# Antibody side chains against a bacterial ACT domain-containing protein

Target, a bacterial ACT domain-containing protein: MSIKQISIFVENKPGALYGLTGVLAQNKVDLRALSLAETSEFGIVRIIVNDVYKATTVLKDAGYVHSITPVVGVAIPDVPGGLNRVLQVLSNAKINVEYMYAFLGGKQANSAYMIFRVQDVEAAEQALAQRDIKVLDQDQMAGV

Starting antibody Fv, numbered sequentially along its heavy (H:) and light (L:) chains: VH: QITLKESGPTLVKPTQTLTLTCTFSGFSPSIDYVRDSWIRQPPGKALEWLASIRSNDSKNYNPSLKSRLTVTKDTSKNQVVLTMTNMDPVDTATYYCARPVSIDKNYWGQGTLVTVSS VL: DIQMTQSPSSLSTSVGDRVTITCRASQDIFNEVAWYQQKPGKAPKLLIYDASNLLSGVASRFSGSGSGTDFTFTISSLQPEDVATYFCQQQRNFHRTFGQGTKLEIK

Backbone model:
């Protein structure tokens, strides 16, 4: 099962991110990754969490507009140029990376973990698997 | 110490079914994606991929041999099993199992020679 | 199926000589080729991945190049311990296919 990203629409104003993360903290939602993207009109906070149902329930109850988007989770090889190799595999498969961001750090992994947003998640995961690159799914995130 | 070990019969008669087991030890109990493969090498000839199985039970077979091959896994025993039906003398080969954990960590077993003869 | 055509099938040369082995893929595989060394009675050992990337611990006299359909494996100065059979392998799809191998011997 592909990783589910939660995209949360926020006002582009001071304290918006503090307010959102406060709601998540008060409800013990464990953030595994976070990225902020802004347009001229609003901000989009992208999060990865272990418990998607809990997080979306908390966000709904707090009145946040949000959506769920499938994304690709990738273990970056622990060698020089590891990220570049992953990007080359995606390029060879004609897969455009729309955006990417890193996991917050974890002690158990000697590898970096990255989130990639691509149009065809299944094609990306297949291309990476064919090259023996570790692809995370939502259930495997608990071990990261 | 990471190891892969192939086990099974070393002599099989024509028409019999071959069953080989690969036992994995020393690997992390991670639920990371893992693709385990069976490859054979007839004496003096090229390596030939036979079958693969992933941790999510997805399977791929060499199309020319697909009707004769079955690959399964037993996660409780850390084993992957290959079954090949209707053995023939041309199937005499060294059979390997392999686990390519990453591009730079590609583990192979020592191989087991299987002879198909009357 | 992606066929890998490897040449030569055998090669006998002298210590210190440059060795060149080639593989041709039946279709574009970009850089998705690996090179293996196999000594008698042993499993194959990976030397090069992605056409040109040397694994850690592999001697610098080994190199690889090429893209698309044509790939080259080179030993810049042959050493006695390099006597082995060498194989290319395409990694473009799950149906990994191998070249027939090149048996390398010293005169």
């Amino acid at each position: 099962m592909s990783i589910k990203q939660i995209s949360i629409f926020v006002e582009n104003k001071p304290g918006a991110l503090y307010g959102l993360t406060g709601v998540l903290a008060q409800n013990k939602v464990d953030l595994r990754a976070l990225s902020l993207a802004e347009t001229s009109e609003f901000g989009i906070v992208r999060i990865i969490v272990n418990d998607v149902y809990k997080a979306t329930t908390v966000l709904k109850d707090a009145g946040y507009v949000h959506s769920i988007t499938p994304v690709v989770g990738v273990a970056i090889p622990d060698v020089p140029g590891g990220l570049n190799r992953v990007l080359q595999v995606l390029s060879n498969a004609k897969i455009n990376v729309e955006y990417m961001y890193a996991f917050l750090g974890g002690k158990q992994a000697n590898s970096a973990y990255m989130i990639f947003r691509v149009q065809d998640v299944e094609a990306a995961e297949q291309a990476l698997a064919q090259r023996d690159i570790k692809v995370l799914d939502q259930d495997q995130m608990a071990g990261v | 110490q990471i190891t892969l070990k192939e086990s099974g019969p070393t002599l099989v008669k024509p028409t019999q079914t071959l069953t080989l087991t690969c036992t994995f030890s020393g690997f992390s109990p991670s639920i990371d994606y893992v693709r385990d493969s069976w490859i054979r090498q007839p004496p003096g000839k090229a390596l030939e991929w036979l079958a693969s199985i992933r941790s999510n039970d997805s399977k791929n077979y060499n199309p020319s041999l697909k009707s004769r091959l079955t690959v399964t896994k037993d996660t409780s025993k850390n084993q992957v099993v290959l079954t090949m039906t209707n053995m023939d003398p041309v199937d005499t080969a060294t059979y390997y199992c392999a686990r390519p954990v990453s591009i730079d960590k590609n583990y192979w077993g020592q191989g087991t020679l299987v002879t198909v003869s009357s | 199926d992606i066929q890998m055509t490897q040449s030569p099938s055998s090669l006998s040369t002298s210590v210190g000589d440059r060795v060149t082995i080639t593989c041709r893929a039946s279709q574009d595989i970009f850089n998705e080729v690996a090179w293996y060394q196999q000594k008698p009675g042993k499993a194959p050992k990976l030397l090069i991945y992605d056409a040109s990337n040397l694994l850690s611990g592999v001697a610098s006299r080994f190199s690889g190049s090429g893209s698309g359909t044509d790939f080259t494996f080179t030993i810049s100065s042959l050493q006695p311990e390099d006597v082995a059979t060498y194989f290319c392998q395409q990694q473009r799809n799950f149906h990994r296919t191998f070249g027939q191998g090149t048996k390398l011997e010293i005169k």

All structures and binding outcomes here are computed predictions, untested by experiment.

## The light-chain face

Problem: Is binding predicted to be tighter or looser after the antibody replacements L:Tyr49→Trp and L:Arg96→His?

Solution: Looser, so the starting design remains the incumbent. Framework residue L:Tyr49 only grazes target Arg85, whereas L:Arg96 in CDR-L3 forms a salt bridge with target Asp132 and a hydrogen bond to the backbone of target Gln130. The mutant cannot be placed reliably on the target. A shorter, mostly neutral histidine probably cannot do the arginine's job, but the tryptophan may also contribute.

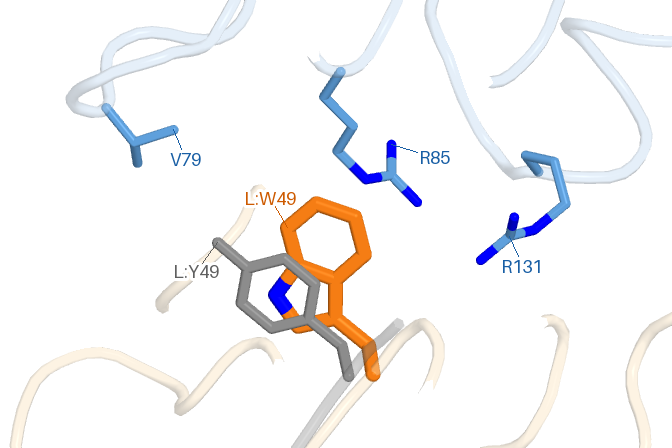
L:Tyr49→Trp overlaid on the incumbent's pose, with the old side chain gray, the new one orange, and target Val79, Arg85 and Arg131 blue. In every panel, a dashed line is a polar contact in that particular model; the text goes by what most predictions agree on, which may be fewer bonds.

Problem: Which better describes the modelled L:Phe30→Pro mutant: a stronger binder than the incumbent, or a weaker one?

Solution: A much stronger binder in the prediction, and the new incumbent. Both side chains rest against target Asn92 from CDR-L1, while L:Arg96 now lies near the like charge of target Arg131. These contacts do not explain the gain. Proline restricts the backbone and may hold the loop in a useful shape.

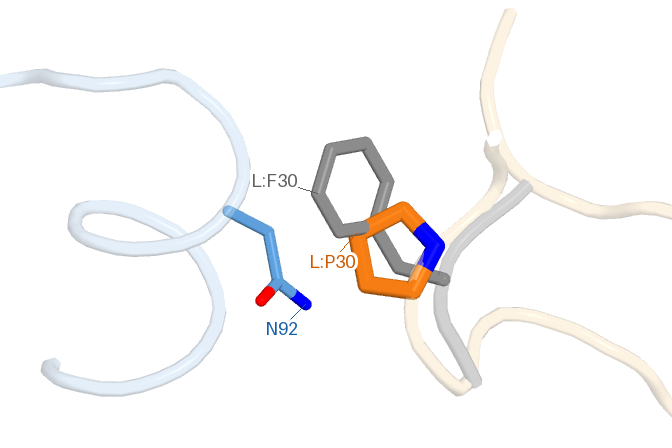
L:Phe30→Pro beside target Asn92.

Problem: Is L:Glu32→Asn favourable or unfavourable for predicted binding?

Solution: Strongly unfavourable, and the incumbent stays. This CDR-L1 glutamate lies against target Asn92 and Arg131, making a hydrogen bond to the former and a salt bridge with the latter. No dependable bound structure emerges for the mutant. Asparagine is shorter and uncharged, so it may lack both the reach and the attraction to arginine.

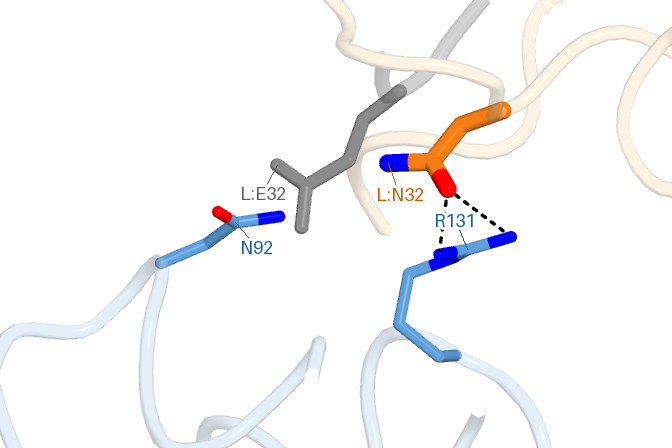
L:Glu32→Asn with target Asn92 and Arg131.

## The heavy-chain loops

Problem: Should we expect tighter or looser binding after H:Pro100→Val?

Solution: Tighter, by prediction, and the replacement is carried forward. Valine sits against target Asp132 from CDR-H3, as proline does. The new contacts appear in CDR-H1: H:Tyr33 touches and hydrogen-bonds to target Asp132, and H:Asp32 settles against target Lys134. The benefit may therefore be indirect, with valine letting the neighbouring loop fit more closely.

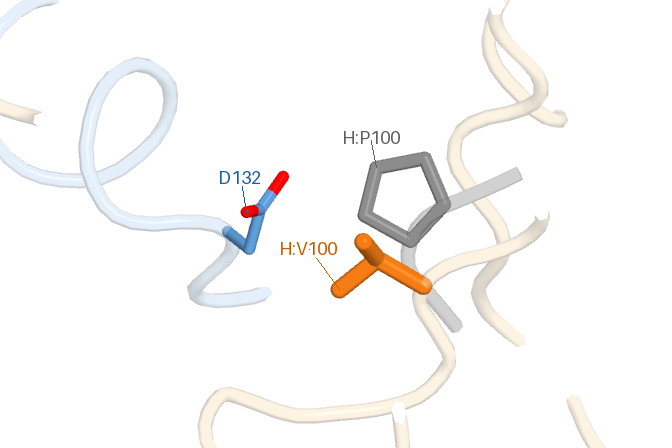
H:Pro100→Val beside target Asp132.

Problem: Is the mutant with H:Ser58→Lys and H:Ile103→Val modelled as a stronger binder than the incumbent, or a weaker one?

Solution: A stronger one in the model, and both replacements join the incumbent. Position H:58 in CDR-H2 makes no lasting contact as either serine or lysine. In CDR-H3, the smaller valine keeps isoleucine's contact with target Arg85. The contacts offer no clear explanation, and neither replacement can be credited alone.

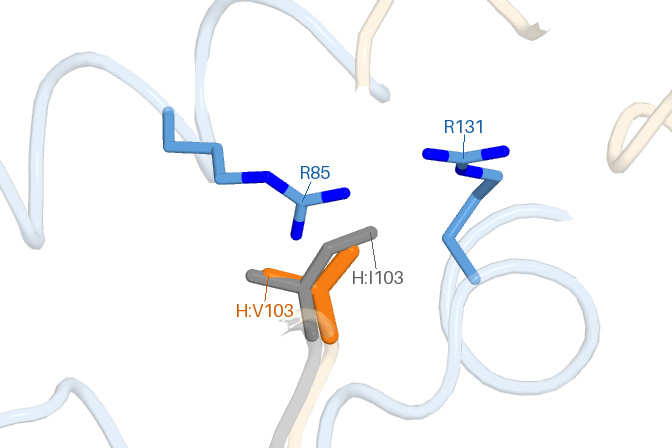
H:Ile103→Val with target Arg85 and Arg131.

## Around the target's basic residues and Gln130

Problem: Does L:Asp50→Trp come out as favourable or unfavourable for computed binding?

Solution: Unfavourable, so the aspartate stays. From CDR-L2, it forms salt bridges with target Arg85 and Arg131. Tryptophan instead lies across target Arg85, Gln88 and Val89, and L:Gln91 loses its hydrogen bonding to target Arg131. H:Asp104 picks up a salt bridge with target Arg85, but this and the added packing apparently cannot replace an acid placed between the arginines.

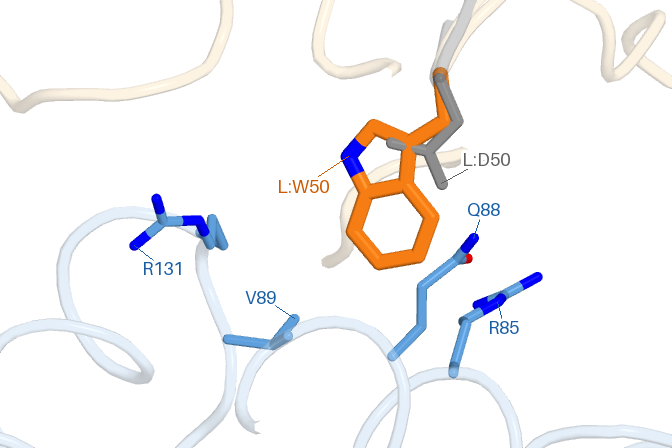
L:Asp50→Trp among target Arg85, Gln88, Val89 and Arg131.

Problem: Tighter or looser predicted binding after L:Phe94→His?

Solution: Looser, and the mutant is set aside. The CDR-L3 phenylalanine covers target Ala129 and Gln130, both in a helix, while histidine only brushes Gln130. H:Arg54 gains a hydrogen bond to the backbone of target Ala129 and a salt bridge with target Asp132. Even so, the smaller, more polar ring seems a poorer match for this surface.

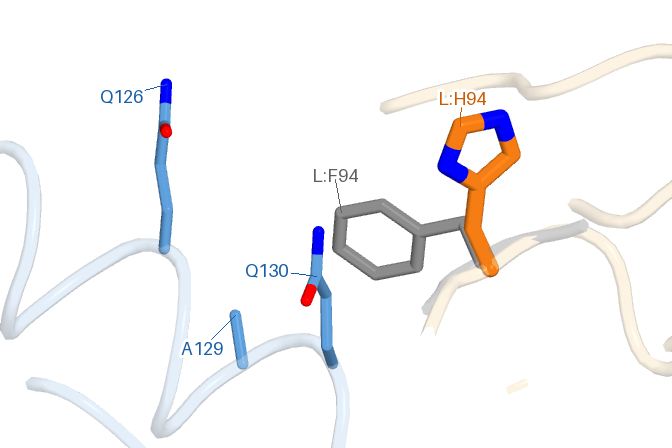
L:Phe94→His with target Gln126, Ala129 and Gln130.

Problem: Are H:Asp32→Asn and L:Asp50→Ser together expected to make a stronger binder than the incumbent, or a weaker one?

Solution: A much weaker one is predicted, and neither is kept. In the incumbent, H:Asp32 lies against target Lys134 and pairs with its charge, while L:Asp50 pairs with target Arg85 and Arg131. The mutant's position on the target is uncertain. Removing negative charge opposite these basic residues is the likely cause, though each replacement's share is unknown.

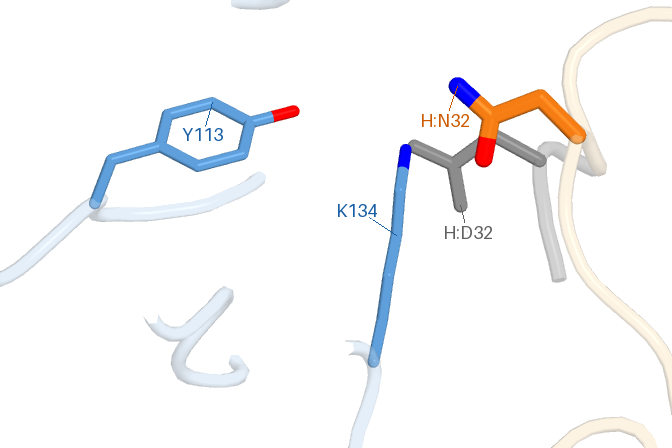
H:Asp32→Asn overlaid on the incumbent's pose, with target Tyr113 and Lys134.

Problem: Would the model rate L:Arg96→Ser as favourable or unfavourable for binding?

Solution: Strongly unfavourable, so the arginine remains. Serine makes no consistent target contact, giving up the salt bridge with target Asp132 and the hydrogen bond to the backbone of target Gln130. H:Arg54 again engages target Ala129 and Asp132 without rescuing the mutant. This suggests that the placement of the positive charge matters as well as its presence.

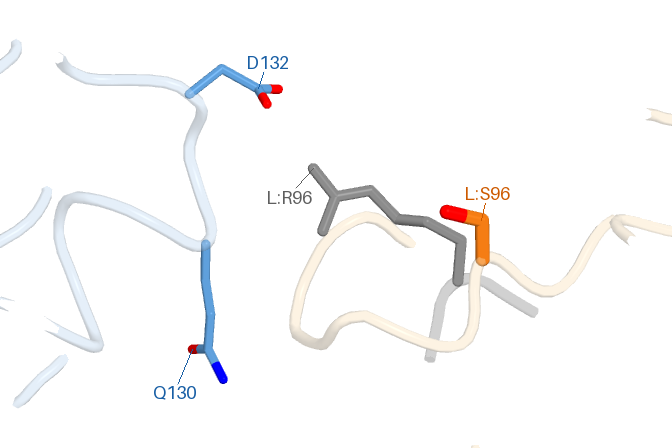
L:Arg96→Ser with target Gln130 and Asp132.

Problem: Is computed binding tighter or looser after L:Tyr49→Glu and L:Phe94→Asn?

Solution: Looser, leaving the incumbent unchanged. Glutamate turns a glancing contact with target Arg85 into a salt bridge, while asparagine still meets target Gln130 but loses Ala129. Elsewhere, H:Tyr33 reaches target Ile133, and H:Arg54 bonds to target Ala129 and Asp132. Loss of the phenyl ring is a plausible cause, given the histidine mutant at L:94, but this pair does not separate the effects.

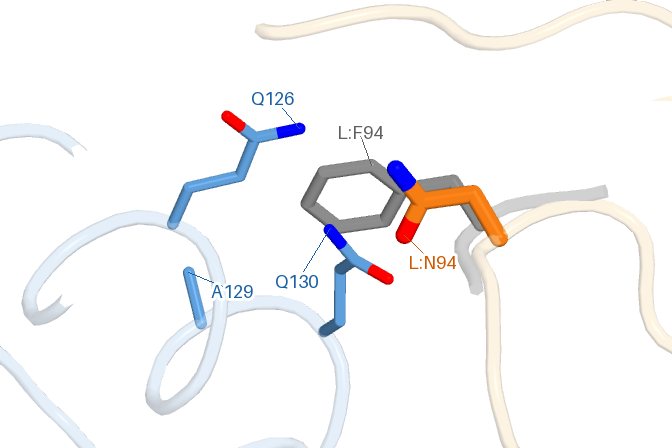
L:Phe94→Asn with target Gln126, Ala129 and Gln130.

## The Asp132 loop and nearby helices

Problem: Which better describes the predicted mutant with H:Arg35→Tyr and H:Arg54→Met: stronger than the incumbent, or weaker?

Solution: Weaker in the model, and both are dropped. In CDR-H1, tyrosine exchanges the salt bridge with target Asp132 for a hydrogen bond and packing. In CDR-H2, methionine rests on target Ala129, which arginine only skims.

The antibody also shifts. H:Val34 meets target Ile133 and Lys134, and H:Ser55 hydrogen-bonds to target Gln140. Meanwhile, H:Tyr33 leaves target Lys134, and L:Asn31 and L:Glu32 lose their hydrogen bonds to target Asn92. The lost charge pairing and disturbed light-chain contacts may outweigh the gains.

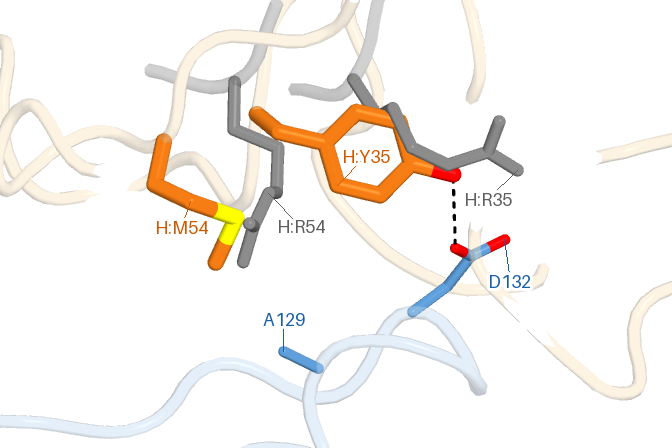
H:Arg35→Tyr and H:Arg54→Met with target Ala129 and Asp132.

Problem: Is combining H:Val103→Glu with L:Arg96→Asn favourable or unfavourable for predicted binding?

Solution: Strongly unfavourable, and the incumbent holds. H:Val103 leans on target Arg85, and L:Arg96 bonds to target Gln130 and Asp132. Glutamate could in principle pair with Arg85, but there is no trustworthy model of the mutant complex to show it. The result fits the other losses of L:Arg96 and leaves the glutamate's own effect unresolved.

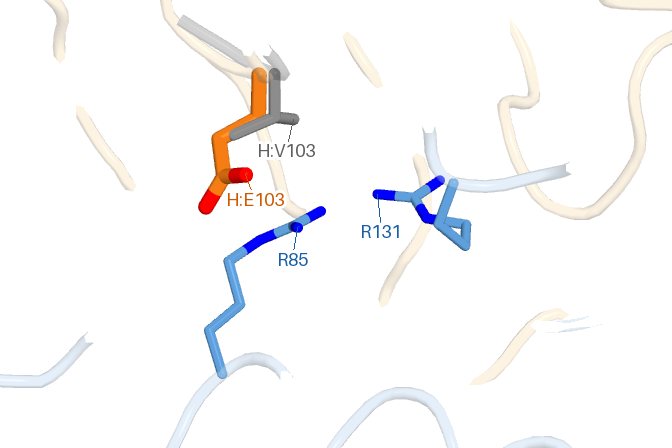
H:Val103→Glu overlaid on the incumbent's pose, with target Arg85 and Arg131.

Problem: Does the model give tighter or looser binding after H:Arg35→Leu?

Solution: Much looser, so the arginine is retained. Its salt bridge with target Asp132 gives way to a faint contact, and L:Glu32 no longer packs against target Asn92. Leucine offers neither charge nor a side-chain hydrogen bond, which probably leaves the aspartate less well satisfied even with L:Arg96 present.

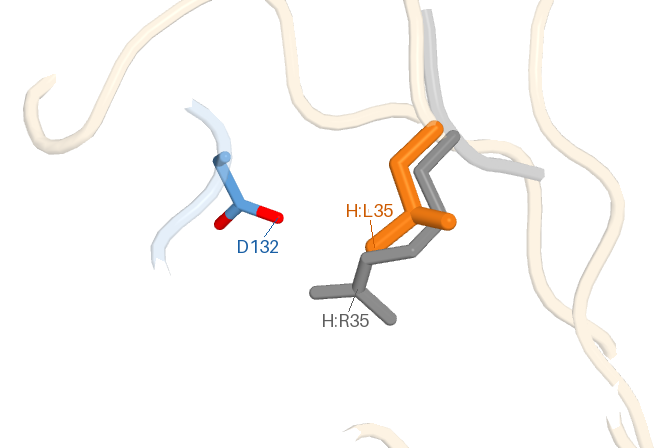
H:Arg35→Leu beside target Asp132.

Problem: Do H:Arg35→Lys and L:Glu32→Leu give a stronger predicted binder than the incumbent, or a weaker one?

Solution: A much weaker one, and neither is adopted. In the incumbent, H:Arg35 pairs with target Asp132, while L:Glu32 hydrogen-bonds to target Asn92 and lies against both it and Arg131. The mutant has no convincing bound arrangement. Lysine keeps the charge but changes the bonding geometry, and leucine's side chain cannot hydrogen-bond, so either or both may be responsible.

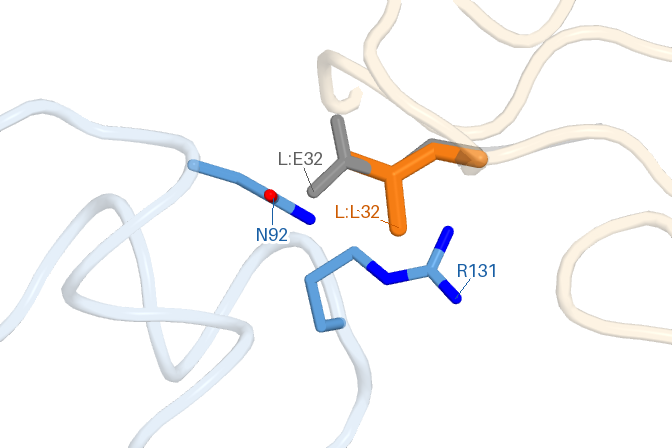
L:Glu32→Leu overlaid on the incumbent's pose, with target Asn92 and Arg131.

## The whole interface

The best design carries L:Phe30→Pro, H:Pro100→Val, H:Ser58→Lys and H:Ile103→Val. Its interface is modelled with confidence, and its predicted binding is far better than that of the start.

Its sequence: VH: QITLKESGPTLVKPTQTLTLTCTFSGFSPSIDYVRDSWIRQPPGKALEWLASIRSNDKKNYNPSLKSRLTVTKDTSKNQVVLTMTNMDPVDTATYYCARVVSVDKNYWGQGTLVTVSS VL: DIQMTQSPSSLSTSVGDRVTITCRASQDIPNEVAWYQQKPGKAPKLLIYDASNLLSGVASRFSGSGSGTDFTFTISSLQPEDVATYFCQQQRNFHRTFGQGTKLEIK

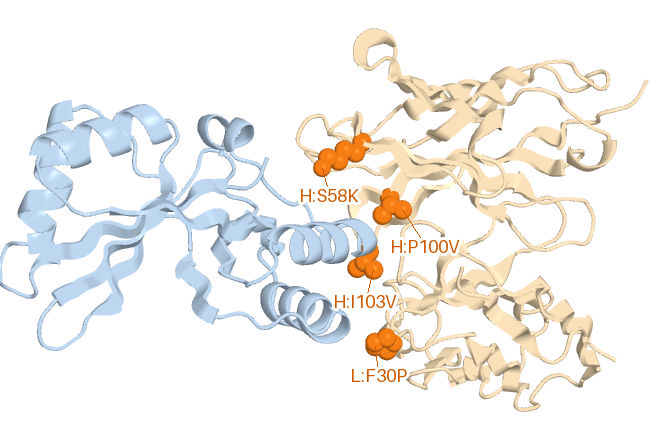
The final complex, with the target pale blue, the antibody pale orange and the side chains that differ from the start as orange spheres.

The predictions favour well-placed opposite charges. Target Asp132 is best served by arginines at both H:35 and L:96, and target Arg85 and Arg131 by aspartate at L:50. Glutamate suits L:32, where it reaches target Asn92 and Arg131, although its salt bridge is absent from the final model. H:Asp32 complements target Lys134, but is never replaced on its own. H:Tyr33, L:Asn31, L:Gln91 and L:Arg92 supply supporting hydrogen bonds.

Around these polar contacts, the predictions favour nonpolar side chains: phenylalanine at L:94 over target Ala129 and Gln130, proline at L:30 against target Asn92, and valine at H:100 against target Asp132. Valine at H:103, on target Arg85, is supported only in combination with H:Lys58. They disfavour shortening or neutralising the charged anchors, trading their salt bridges for bulk, and placing smaller polar residues at L:94.